Engineer: What is the target, and where does the binder sit on it?

Analyst: It is a bacterial protein with a DUF4389 domain. The site is a largely hydrophobic helical surface and nearby loops, met by two helices of an 82-residue minibinder. Structures and outcomes here are all computed predictions, not measurements.

Engineer: The target sequence is: MDGPDNTRDGFKASRSQIGIRLLYTLFYLLVFELLKTTVQLCTLFQYGHLLIVRGANDPVRNFSNRVIAYAYQVMRFITLNGNERPFPFTDLPPELEPPAARVHFD

The starting binder, our first parent, is: SAFAKAVAKHFTTQILDIAKFGIGQDKIELEFLQENIDALEASGEDPEYLEENKKLKERVKKVKAFLEEVEKHAKEILAILN

Modelled complex:
């Protein structure tokens, strides 16, 4: 699925191939900063919601669960543990796990 | 509120920076891909690799167009927030 000039582990990583992978890594580092901000805002919203309504907001739980899956894929790419370029070069990934059925406060 | 506006500006600026960087990066990659395609067509070597380069070129062009739309909308949002 990767293109001919995508970075691959192995025998023939040229400086040009490494440079191209570096450019994508810099791009995804910027995306990761956005994902961090998104998670922070979701977290602040949820704890505000919990304190006022005494219940979690399920749409935000579902959204943040998908953000987690995309962030995981991005982190794997930028750390050289995944080779497939995440969104927008591929489709957004499926959730890693379903949201917990309910939230516990023991 | 002033706080909500500041958060929105920060979030939108992050998006704009991503779009601008990605557009520039895509321009660079498209130049490399065209050089590869031209060389492969001239040599006649490896038609599968040539086809892979052409497919990647088209995908990068689509991503660049997407990021150009993102840039446009981010700029419009920032104009409203200022």
């Amino acid at each position: 699925m990767d293109g001919p000039d995508n970075t691959r582990d192995g025998f023939k990583a040229s400086r040009s191939q490494i440079g191209i992978r570096l450019l994508y890594t810099l791009f995804y580092l910027l995306v990761f900063e956005l994902l961090k901000t998104t998670v922070q805002l979701c977290t602040l919203f949820q704890y505000g919601h919990l304190l006022i309504v005494r219940g979690a907001n399920d749409p935000v739980r579902n959204f943040s669960n998908r953000v987690i899956a995309y962030a995981y894929q991005v982190m794997r790419f930028i750390t050289l543990n995944g080779n497939e370029r995440p969104f927008p070069f591929t489709d957004l990934p499926p959730e890693l796990e379903p949201p917990a059925a309910r939230v516990h406060f023991d | 509120s002033a706080f909500a506006k500041a958060v929105a500006k920060h979030f939108t600026t992050q998006i704009l920076d991503i779009a601008k960087f990605g557009i520039g990066q895509d321009k660079i990659e498209l130049e490399f891909l065209q050089e590869n395609i031209d060389a492969l067509e001239a040599s006649g070597e490896d038609p599968e690799y040539l086809e892979e380069n052409k497919k990647l070129k088209e995908r990068v062009k689509k991503v660049k167009a997407f990021l150009e739309e993102v840039e446009k909308h981010a700029k419009e949002i920032l104009a409203i927030l200022n």

Does F11R cost us anything in binding?

Analyst: Yes, predicted binding falls sharply. F11, on the binder's first helix, rests against target L34, and with arginine the complex can't be placed reliably. A charge probably suits that hydrophobic neighbour poorly. We keep the parent.

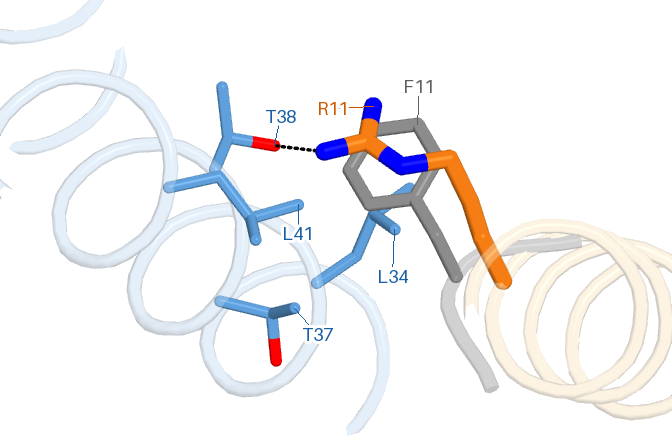
F11R beside target L34, T37, T38 and L41, with the old side chain gray, the new one orange and target residues blue. The close-ups each come from a single predicted structure, whose polar contacts are dashed; a bond that most other predictions lack is treated as absent in the text.

Engineer: Does the D26N variant show enhanced affinity over the parent?

Analyst: Yes, greatly enhanced in the prediction. The first-helix aspartate only grazes target Y24 and F89, whereas asparagine hydrogen-bonds to Y24. A neutral amide can donate as well as accept hydrogen bonds, and is probably easier to bury near aromatic rings than a charge. This becomes the parent.

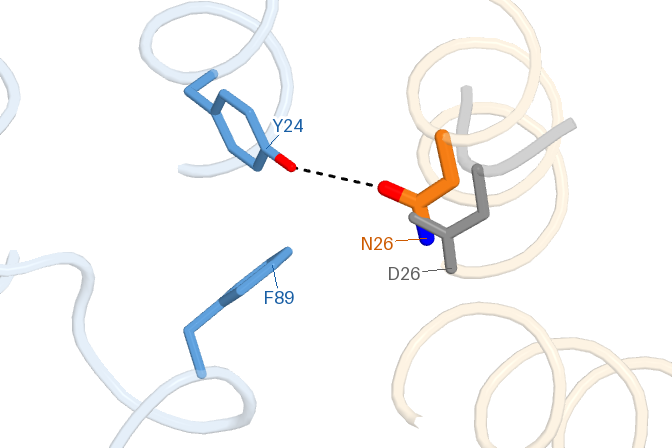
D26N with target Y24 and F89.

Engineer: What's the effect of Q25V next door?

Analyst: Positive: predicted binding plainly improves. Both residues lie against target L23 and Y24. Valine gives up glutamine's hydrogen bond to the Y24 backbone, and binder F21 loses touch with L23, so I infer that a compact nonpolar fit matters more here. The parent now carries D26N+Q25V.

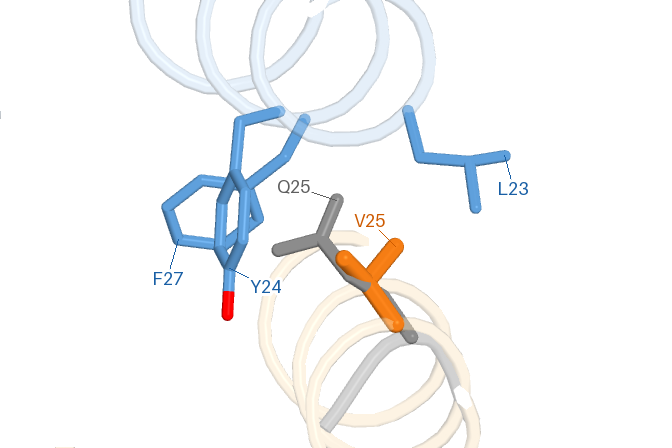
Q25V with target L23, Y24 and F27.

Engineer: Is Y49F bad news for binding?

Analyst: No, neither good nor bad, as modelled. Y49, on the second helix, leans on target R8. Phenylalanine, lacking the hydroxyl, keeps no consistent contact, which suggests that this one contributes little. The parent stays.

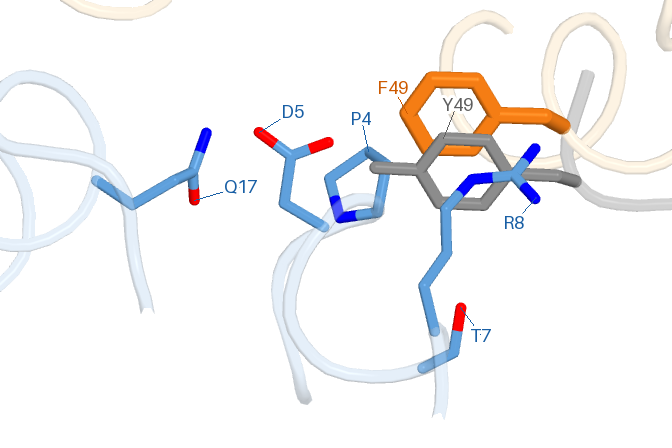
Y49F with target T7, R8 and Q17.

Engineer: Does F66I cost us anything?

Analyst: No cost; predicted binding holds. The second-helix phenylalanine sits against F87 and P88 in a target loop, and the smaller isoleucine doesn't reliably reach them. The contacts don't explain why that loss is tolerated. We keep F66.

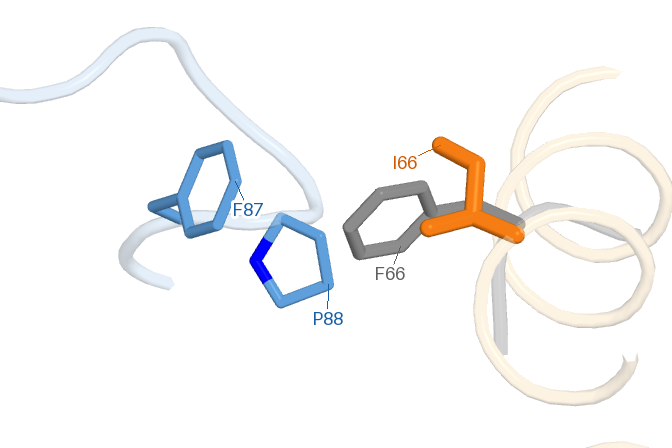
F66I with target F87 and P88.

Engineer: Does Y49L enhance affinity?

Analyst: No, predicted affinity is comparable. Leucine also lets go of target R8, while binder F11 picks up target T37. Neither replacement for the tyrosine seems to matter, and the parent is unchanged.

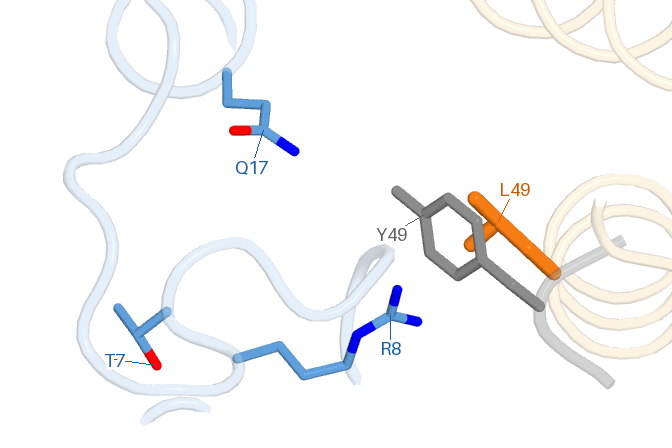
Y49L with target T7, R8 and Q17.

Engineer: What does R59E do?

Analyst: Neutral, in the prediction. R59, on the second helix, hydrogen-bonds to the backbone of target P88 and F89. Glutamate can't donate those bonds but still touches F89, as arginine does. The bonds appear dispensable, though R59 stays.

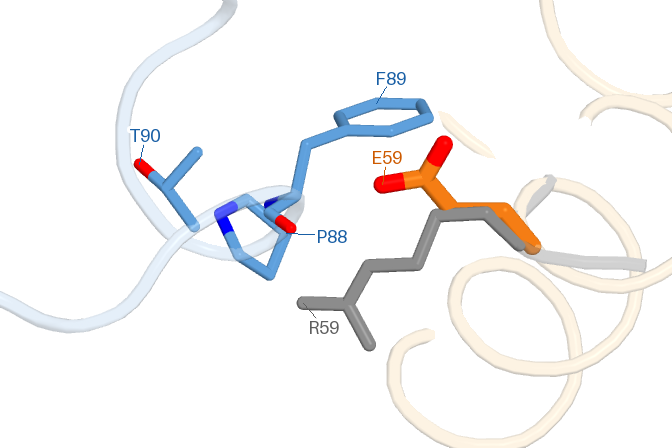
R59E with target P88, F89 and T90.

Engineer: Is V25R bad news?

Analyst: Yes, very bad news for predicted binding. Valine nestles against target L23 and Y24, while the arginine variant has no trustworthy bound arrangement. Since polar glutamine is tolerated here, the likely trouble is arginine's charge, length or both. We keep valine.

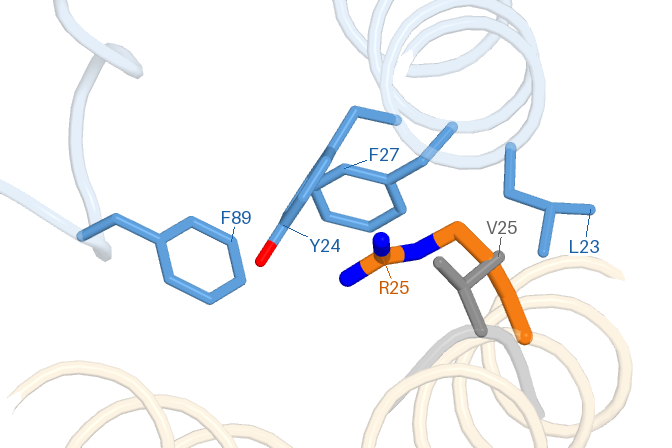
V25R with target L23, Y24, F27 and F89.

Engineer: Do we lose any binding with D46N?

Analyst: No, it is expected to hold. Neutralising this binder loop residue removes its salt bridge to target R8. Binder Y49 also leaves R8, and binder R59 loses its bond to the target F89 backbone. R8 looks peripheral, and the parent stands.

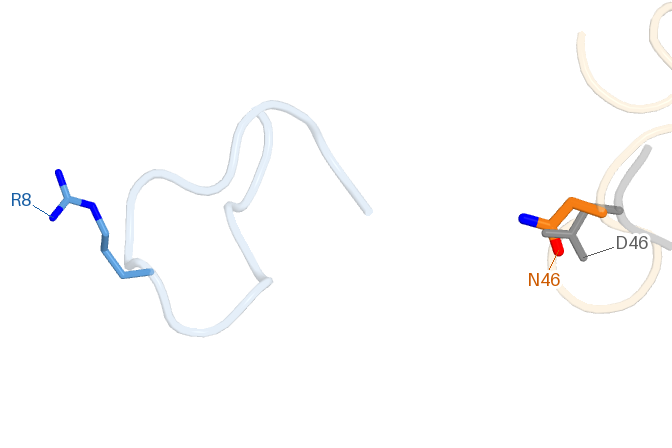
D46N with target R8.

Engineer: Does the D17N variant bind more tightly than the parent?

Analyst: No, comparably, by prediction. Aspartate and asparagine both just brush target L30 from the first helix, so the charge probably has little to act on. D17 remains.

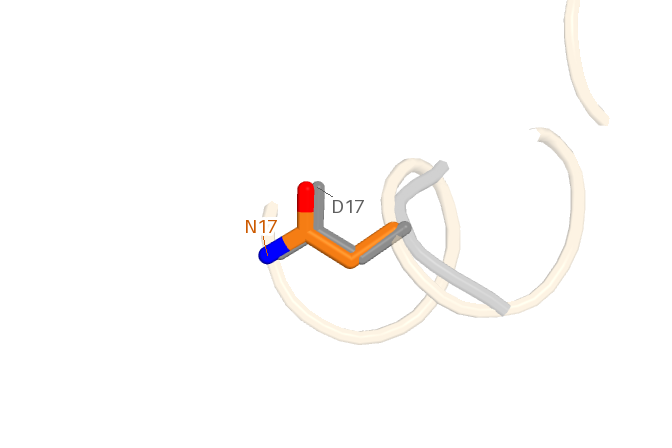
D17N, with no target residue near enough to be drawn.

Engineer: And the effect of E29G?

Analyst: Negative, with a large predicted drop. E29, on the first helix, touches target I20 and Y24, hydrogen-bonds to Y24 and forms a salt bridge with target R85. With glycine, the binder's placement becomes uncertain. Losing the side chain may be responsible, but glycine can also loosen a helix. We keep E29.

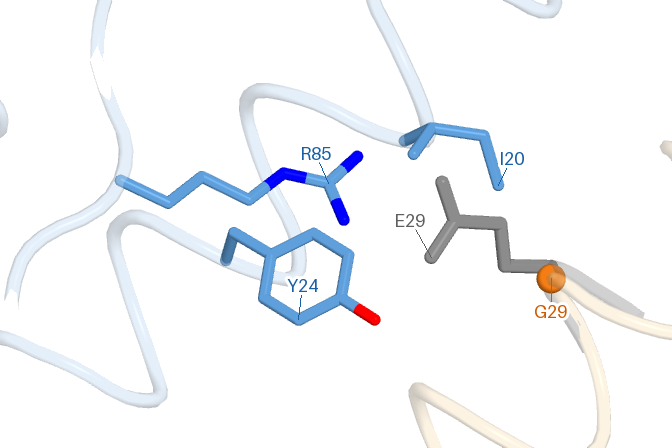
E29G laid onto the parent's pose, with target I20, Y24 and R85.

Engineer: Is E52M bad news for the binder?

Analyst: No, neither good nor bad for computed binding. This second-helix glutamate only skims target R8, and methionine finds no lasting partner. There is apparently little to lose here, and we don't adopt it.

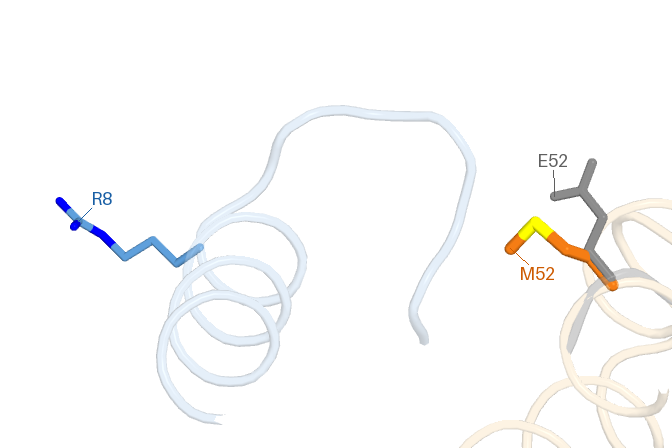
E52M with target R8.

Engineer: Is there a cost to F32H?

Analyst: No, modelled binding holds. F32, on the first helix, rests on target S16, which the smaller, more polar histidine scarcely reaches. Covering a small polar residue probably adds little. The parent stays.

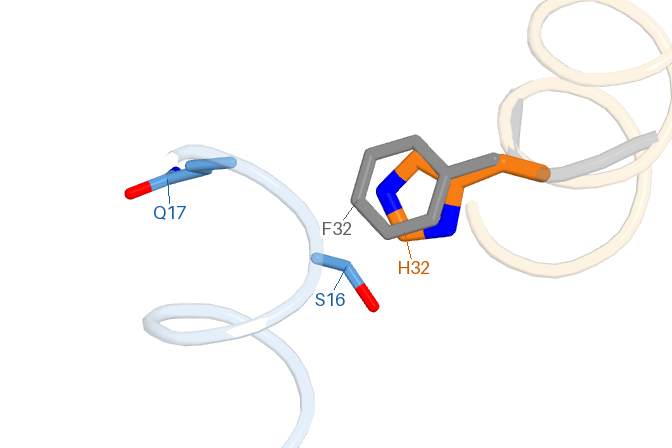
F32H with target S16 and Q17.

Engineer: Does E29Q show enhanced affinity?

Analyst: No, predicted affinity is greatly diminished. Glutamate's contacts with target I20, Y24 and R85 give way to an unreliable complex. Glutamine has a similar size, suits helices and can hydrogen-bond, but can't form a salt bridge. Taken with the glycine result, that points to the negative charge facing R85. E29 stays.

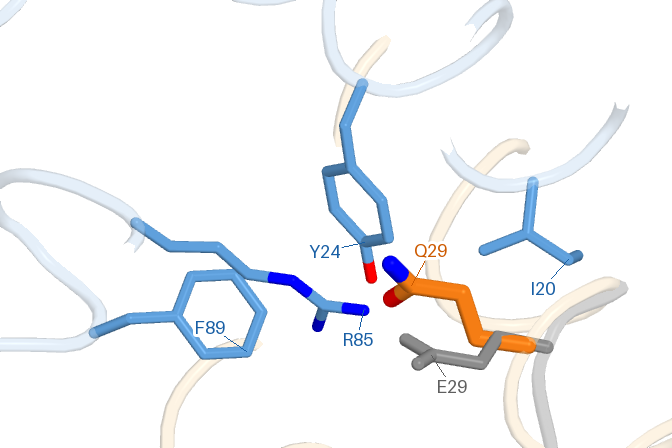
E29Q laid onto the parent's pose, with target I20, Y24, R85 and F89.

Engineer: What's the effect of I28V?

Analyst: Neutral, as computed. Valine is a carbon shorter but keeps this first-helix contact with target L23, which seems enough, even though binder Y49 slips off target R8. We retain isoleucine.

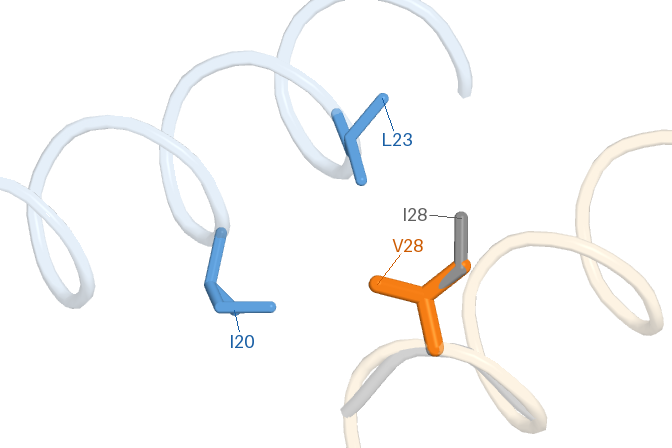
I28V with target I20 and L23.

Engineer: Is D17I bad news?

Analyst: No, neither good nor bad in the prediction. Isoleucine turns a glancing touch on target L30 into real hydrophobic contact, while binder Y49 loses target R8. The closer fit brings no evident benefit, so the parent stands.

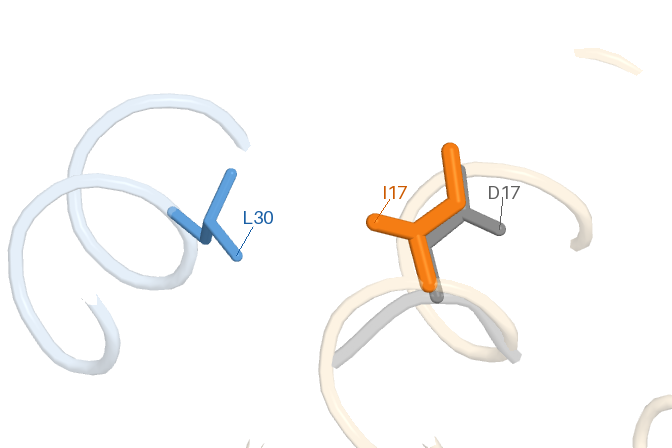
D17I with target L30.

Engineer: Which design comes out best overall?

Analyst: D26N+Q25V, which has a confidently modelled interface and is predicted to bind far better than the starting binder: SAFAKAVAKHFTTQILDIAKFGIGVNKIELEFLQENIDALEASGEDPEYLEENKKLKERVKKVKAFLEEVEKHAKEILAILN

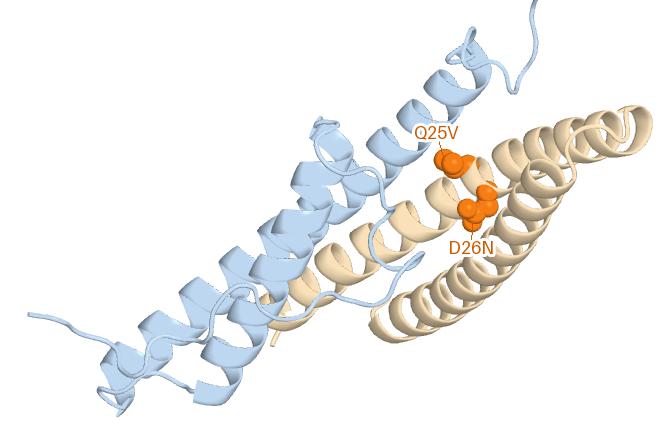
The final complex, with the target pale blue, the binder pale orange and the side chains of Q25V and D26N as orange spheres.

Engineer: So what does this target want from a binder?

Analyst: The predictions favor a mostly hydrophobic first helix with a few well-placed polar groups. Binder V7, F11, I15, I18 and F21 cover the target's nonpolar stretch from L26 to L41, and binder Q14 hydrogen-bonds to target T37 and the E33 backbone. Of these, only F11 is varied, so the others' importance is inferred from structure.

The clearest preferences cluster around target Y24: a compact hydrophobic residue at binder position 25, a neutral amide at 26, and glutamate at 29 to pair with target R85. Binder positions 17, 28, 32, 46, 49, 52, 59 and 66 each tolerate the mutations tried, without predicted gain. The predictions favor avoiding arginine at 11 or 25, aspartate at 26, and loss of the negative charge at 29.